# Tuning a helical minibinder against Myosin-3

The target is a protein listed as Myosin-3 from Helicobacter pylori, or possibly one domain of it. Its site is mostly helical and mixes nonpolar, aromatic and charged side chains.

Target sequence: MNYGFVPQTHHAVDLIASVLSDSKYYLESLYNKASQELSDKKSDKGEKLAELFDLLFEYVKDNKFERLKEPSAYDSTCKKLYPEQNTSGKMQRVVLIGYTYDKKTTYYTIVDMGS

Starting binder, 71 residues: SLLRRAMRKRRAAAERFERDLSKANRKAARKLRKASGKKTRARLYKEHMDDLVDAVIEYQLDMFDIAEELN

Structure prediction before any mutation:
């Protein structure tokens, strides 16, 4: 690491590029952070992180990423926006559509059950 | 103006990013100085990478918010 001879902003740009080049790790991290922030009623970041995830997913080049189908009702591919919500009722809103990687590891669709 | 406010927000975001990196690096250095064994060190290296990725995500969110305000 040559940070003694390179401006700090140049080092930061190199780090950003390196992180973004690992799309599997970055999108998983972004999904996890979005999920965490969405479940926090005191946070206003969750919806923006979900929007950012949707945008970045469109540009991913790794064909092992597959977006889940938008559900019409709560099913085994979903998880609740808030843990206290009841899954037996009518689904109010799909908050973040999930995905799979390499036909394994399911990142569940986050849904708001309203109650 | 919109442009001047956006420039201030970009500067603040870069400063936060640098602070987050510094904190992550100091935390990793402290823990690695006390650690022995391959398993413990591997866990600490992964934790450091997770902290760096979190900092990048926060920075990207800041840039996203600033761009939306200009639209």
């Amino acid at each position: 690491m040559n940070y003694g001879f390179v401006p700090q902003t140049h080092h930061a740009v190199d780090l950003i590029a390196s992180v973004l080049s690992d799309s599997k790790y970055y999108l998983e991290s972004l999904y996890n952070k979005a999920s965490q922030e969405l479940s926090d009623k005191k946070s206003d970041k969750g919806e923006k992180l979900a929007e950012l995830f949707d945008l970045l997913f469109e540009y991913v080049k790794d064909n092992k990423f597959e977006r889940l189908k938008e559900p019409s009702a709560y099913d085994s591919t979903c998880k609740k926006l808030y843990p206290e919500q009841n899954t037996s009722g009518k689904m109010q809103r799909v908050v973040l559509i999930g995905y799979t990687y390499d036909k394994k590891t399911t990142y569940y669709t986050i849904v708001d059950m309203g109650s | 103006s919109l442009l001047r406010r956006a420039m201030r927000k970009r500067r603040a975001a870069a400063e936060r990013f640098e602070r987050d990196l510094s904190k992550a690096n100091r935390k990793a250095a402290r823990k690695l100085r006390k650690a022995s064994g391959k398993k413990t060190r591997a866990r600490l290296y992964k934790e450091h990478m997770d902290d760096l990725v979190d900092a990048v995500i926060e920075y990207q969110l800041d840039m996203f918010d600033i761009a939306e305000e200009l639209n």

All structures and binding changes described here are computational predictions, not laboratory observations. Each round makes substitutions in the binder and is compared with the baseline, the best design so far.

## Round 1: F17Y

Q: Binder F17, in helix 1, rests against target I16. Does F17Y improve predicted binding?

A: No, it is a regression, with no reliable pose. The added hydroxyl probably suits this nonpolar contact poorly.

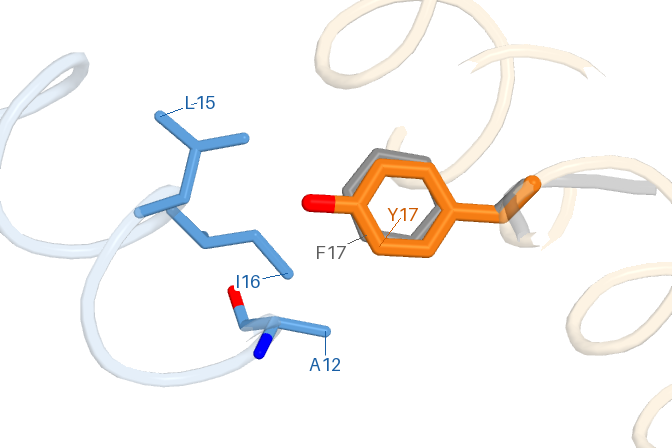
F17Y overlaid on the baseline pose near target A12, L15 and I16, with the old side chain gray, the new one orange and target residues blue. The close-ups each come from a single predicted structure, whose polar contacts are dashed; a bond that most other predictions lack is treated as absent in the text.

## Round 2: I57F

Q: Binder I57, in helix 2, nestles among target Y26, S29, L30 and K33. True or false: I57F would boost predicted affinity.

A: False; predicted affinity goes down and the binder's placement is uncertain. A rigid ring may be too bulky here.

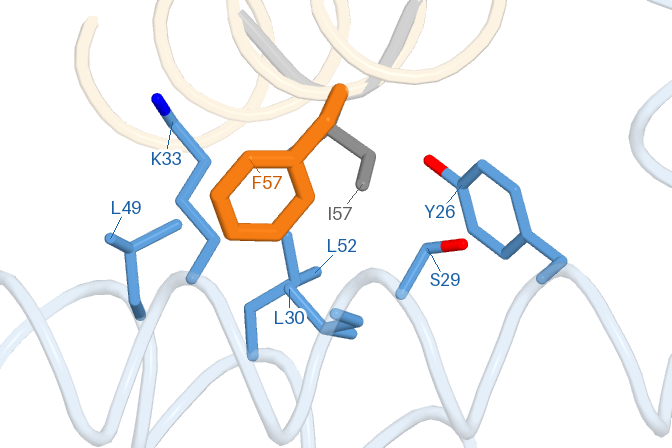
I57F overlaid on the baseline pose near target Y26, S29, L30 and K33.

## Round 3: F17Y and D65W

Q: Binder F17 touches target I16, while D65 in helix 2 only grazes target K48. Can F17Y with D65W be regarded as beneficial for modelled engagement?

A: No, the pair is strongly detrimental and yields no dependable pose. It fares worse than F17Y alone, suggesting that tryptophan adds its own cost.

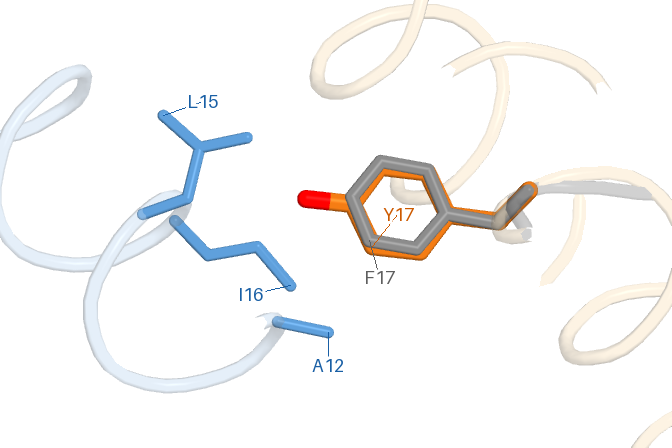
F17Y overlaid on the baseline pose beside target A12, L15 and I16.

## Round 4: F17I and V56F

Q: Binder F17 and V56 meet target I16 from different helices, and V56 also touches target V19 and Y26. Does F17I with V56F improve predicted binding?

A: No, it is a regression, and the pose is unresolved. Moving the ring between helices may spoil the fit, though either substitution could be responsible.

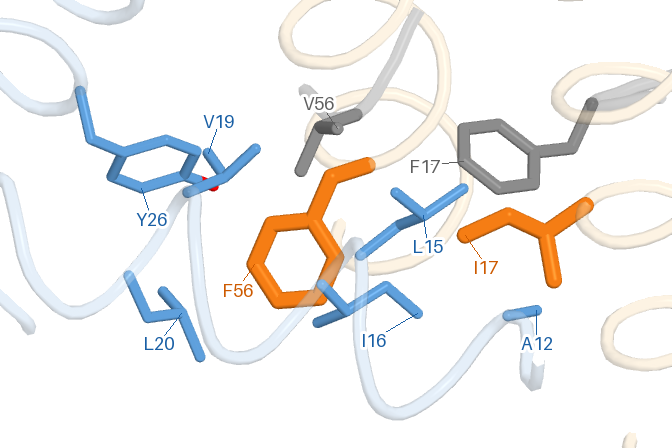
V56F and F17I near target L15, I16, V19 and Y26.

## Round 5: F17Y and V56A

Q: The same two binder residues cover target I16, V19 and Y26. True or false: F17Y with V56A would boost computed affinity.

A: False; computed affinity falls, with no trustworthy pose. Alanine probably sacrifices packing, but F17Y alone could explain the decline.

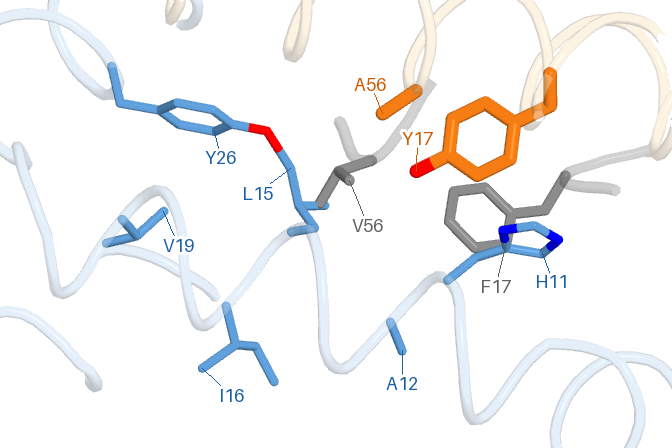
V56A and F17Y near target L15, I16, V19 and Y26.

## Round 6: D50T and F64H

Q: In helix 2, binder D50 hydrogen-bonds to target Y25, and F64 lies against target E51 and L52. Is D50T with F64H expected to benefit engagement?

A: No, it is predicted to be detrimental. The pose is uncertain, but threonine may miss the hydrogen bond, and histidine is more polar than phenylalanine.

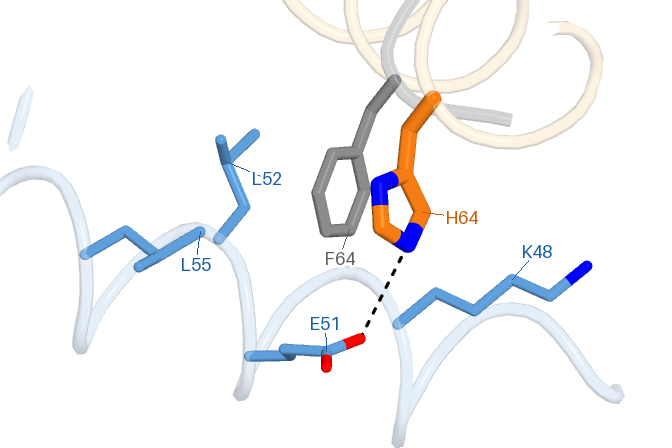
F64H beside target K48, E51, L52 and L55.

## Round 7: M49L and L61V

Q: In helix 2, binder M49 touches target Y25, and L61 sits among target K45, K48 and L49. Does M49L with L61V improve modelled binding?

A: No, it is a regression, without a clear pose. One possible cause is valine, which is shorter than leucine and less suited to helices.

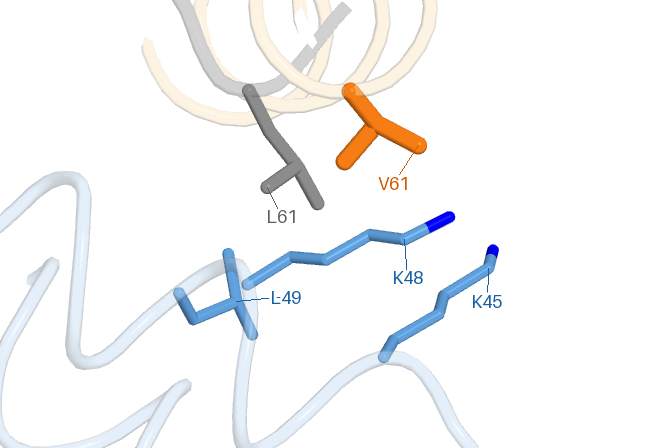
L61V beside target K45, K48 and L49.

## Round 8: E58D and F64I

Q: Binder E58, in helix 2, forms salt bridges with target K33 and K45, while F64 contacts target E51 and L52. True or false: E58D with F64I would boost predicted affinity.

A: False; predicted affinity drops sharply, and no reliable pose emerges. Both replacements are shorter and may fall short of their partners.

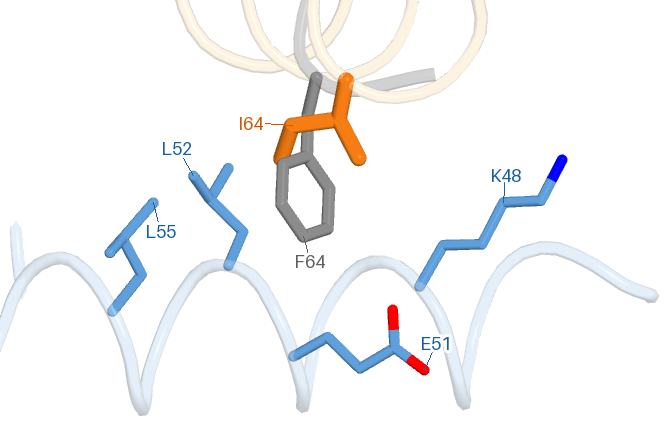
F64I beside target K48, E51, L52 and L55.

## Round 9: E58R and Q60N

Q: Binder E58 pairs with target K33 and K45, and nearby Q60 hydrogen-bonds to target Y26 and touches target L52. Can E58R with Q60N be regarded as beneficial for computed engagement?

A: No, it is detrimental, leaving the placement in doubt. Arginine may repel the lysines, and asparagine may not reach the tyrosine.

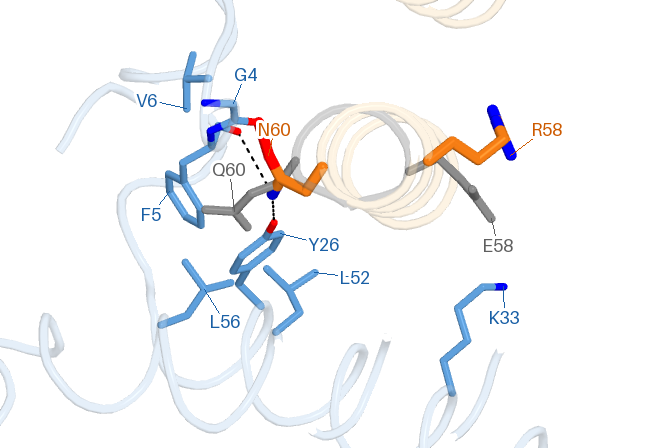
Q60N and E58R with target Y26, K33, L52 and L56.

## Round 10: L52Y and Q60M

Q: Binder L52, in helix 2, touches target L15, and Q60 engages target Y26 and L52. Does L52Y with Q60M improve predicted binding?

A: No; predicted binding is about the same, so the baseline stays. The pose shifts, bringing binder Y52 to target V6 and binder M60 to target L15, V19, L52 and L56. New packing may offset losses that include the hydrogen bond to target Y26 and a salt bridge to target K33.

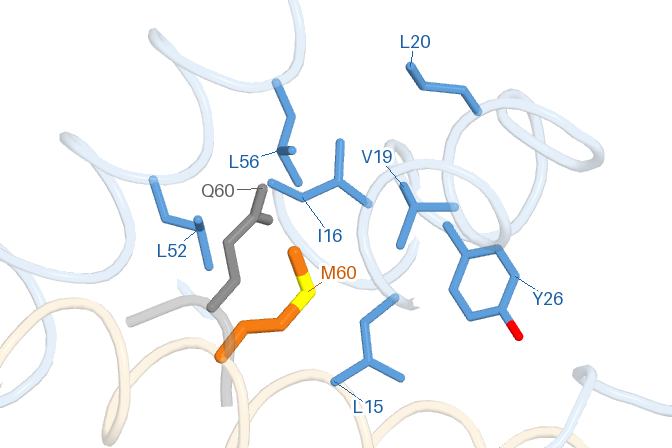
Q60M among target L15, V19, Y26, L52 and L56.

## Round 11: I57Q and E58Y

Q: Binder I57 contacts target Y26, S29, L30 and K33, while E58 bridges target K33 and K45. True or false: I57Q with E58Y would boost modelled affinity.

A: False; modelled affinity falls steeply, with no settled pose. The pair probably gives up nonpolar packing and charge attraction together.

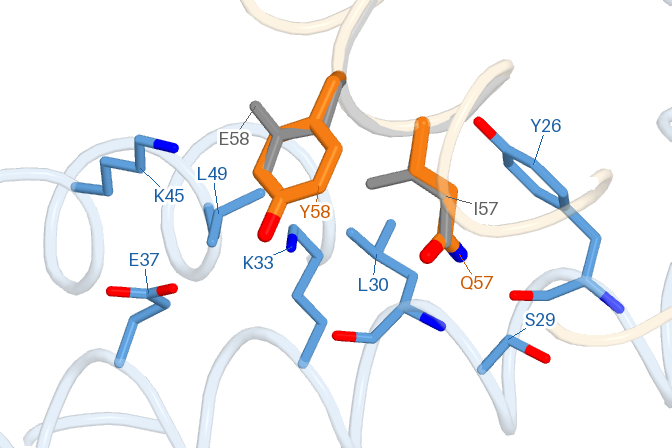
I57Q and E58Y overlaid on the baseline pose near target Y26, L30, K33 and K45.

## Round 12: E15R and E68K

Q: Binder E15, in helix 1, has no lasting target contact. Binder E68, late in helix 2, pairs with target K48 but lies near negatively charged target E51. Is E15R with E68K expected to benefit engagement?

A: Yes, the predicted benefit is large, and this becomes the baseline. Binder K68 forms a salt bridge with target E51, while R15 finds no steady partner. Turning repulsion into attraction is the likeliest reason, although neither substitution is tested alone.

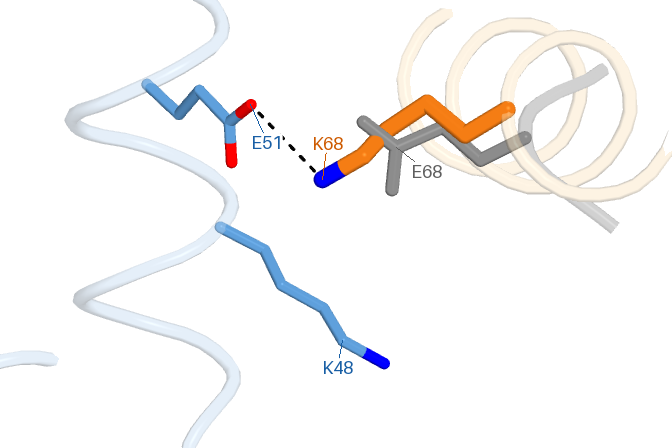
E68K beside target K48 and E51.

## Round 13: A14L and D65M

Q: Binder A14, in helix 1, makes no regular target contact, and D65 now forms a salt bridge with target K48. Does A14L with D65M improve computed binding?

A: Yes, it is an improvement, and both carry forward. Binder M65 lies against target K48 without the salt bridge, and L14 gains no steady contact. These contacts do not explain the gain.

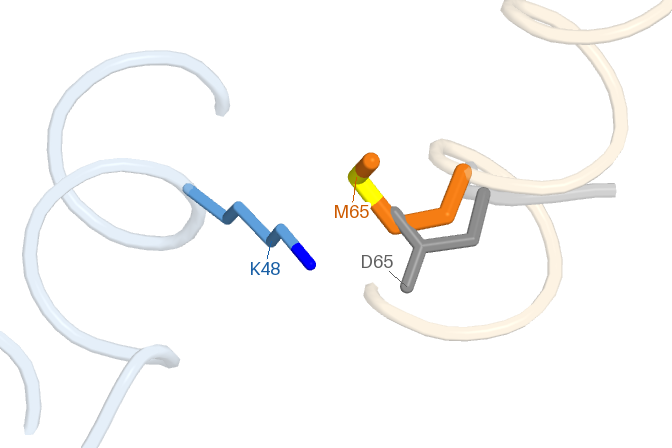
D65M beside target K48.

## Round 14: Q60L and M65D

Q: Binder Q60 hydrogen-bonds to target Y26, and M65 leans on target K48. True or false: Q60L with M65D would boost predicted affinity.

A: False; predicted affinity goes far down. Binder D65 regains its salt bridge, but L60 only brushes target I16, L20 and L52, and other contacts with target L15, Y26 and K33 disappear. Losing the glutamine plausibly loosens the wider interface.

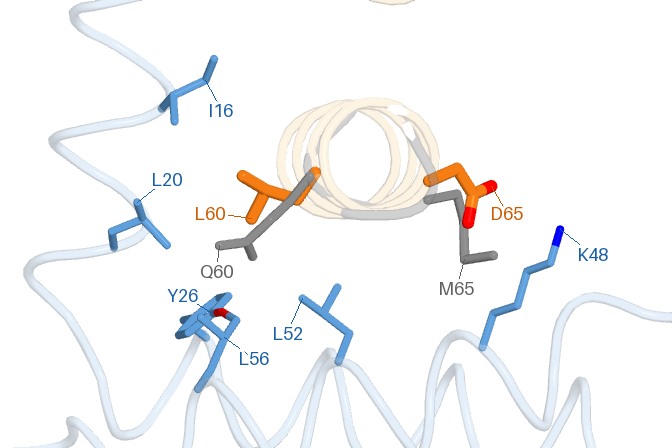
Q60L and M65D with target I16, Y26, K48 and L52.

## Round 15: L21V and M63P

Q: Binder L21, in helix 1, touches target L15, while M63, in helix 2, has no consistent target partner. Can L21V with M63P be regarded as beneficial for modelled engagement?

A: No, it is strongly detrimental, with no credible pose. Proline is the main suspect because it interrupts a helix's backbone hydrogen bonds.

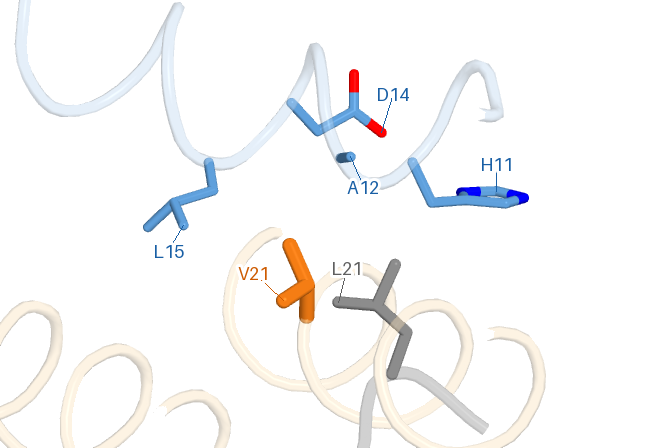
L21V near target H11, A12, D14 and L15.

## Round 16: D54Q and M65Y

Q: Binder D54, in helix 2, forms a salt bridge with target K33, and M65 touches target K48. Does D54Q with M65Y improve predicted binding?

A: No, it is a regression. Binder Q54 hydrogen-bonds to target K33, while Y65 touches target K48 and hydrogen-bonds to target E51. These bonds may not repay the lost charge pair.

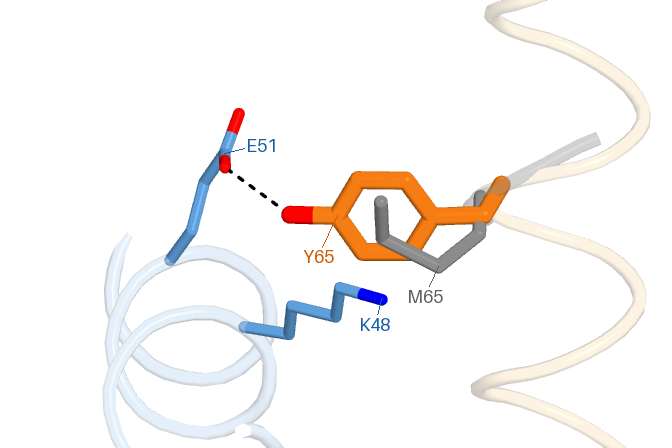
M65Y beside target K48 and E51.

## Round 17: M49K

Q: Binder M49 now rests against target Y3 and Y25. True or false: M49K would boost computed affinity.

A: True, computed affinity goes up, and M49K joins the baseline. Lysine keeps the contact with target Y25 and adds a salt bridge to target D22. Its long chain and charged tip apparently serve both partners.

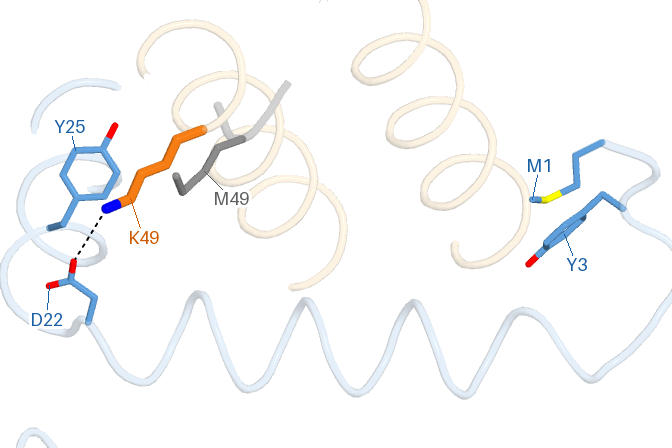
M49K among target M1, Y3, D22 and Y25.

## Round 18: L21V and M65E

Q: Binder L21 contacts target L15, and M65 contacts target K48. Is L21V with M65E expected to benefit engagement?

A: Yes, it is predicted to be beneficial, and both are kept. Binder V21 still touches target L15, now joined by binder F17. Binder E65 combines packing with a salt bridge to target K48, despite the like charge of target E51 nearby. Either substitution may contribute, and the result points further toward proline as the problem in round 15.

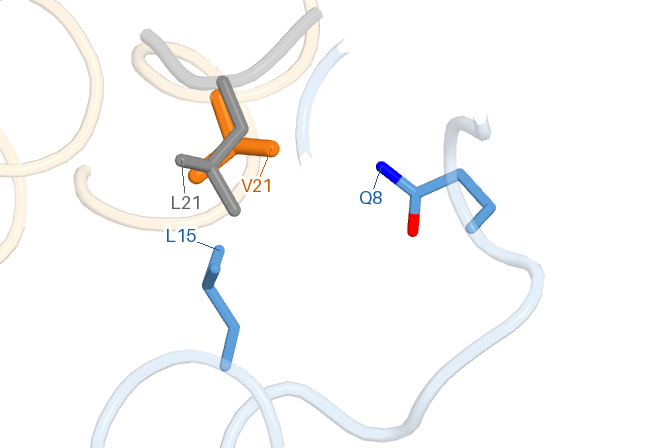
L21V beside target Q8 and L15.

## The resulting design

The round 18 design is the best overall and is predicted to bind far better than the start. It carries A14L, E15R, L21V, M49K, D65E and E68K.

Final sequence: SLLRRAMRKRRAALRRFERDVSKANRKAARKLRKASGKKTRARLYKEHKDDLVDAVIEYQLDMFEIAKELN

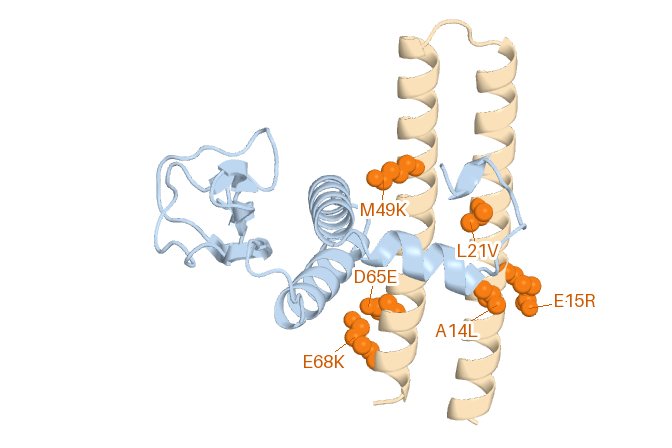
The final complex, with the target pale blue, the binder pale orange and side chains that differ from the start as orange spheres.

## What this target wants

The predictions favor a nonpolar core of binder F17, V53, V56, I57, L61 and F64, covering target I16, V19, Y26, L30, L49 and L52. Within it, binder Q60 supplies a hydrogen bond to target Y26.

Around that core, they favor matched charges: acidic binder residues at 54, 58 and 65 for target K33, K45 and K48, and binder lysines at 49 and 68 for target D22 and E51.

They disfavor tyrosine at binder position 17 and phenylalanine at 57. Paired substitutions suggest, less firmly, avoiding shorter side chains at 58, 60, 61 and 64, loss of negative charge at 54 or 58, and proline within helix 2.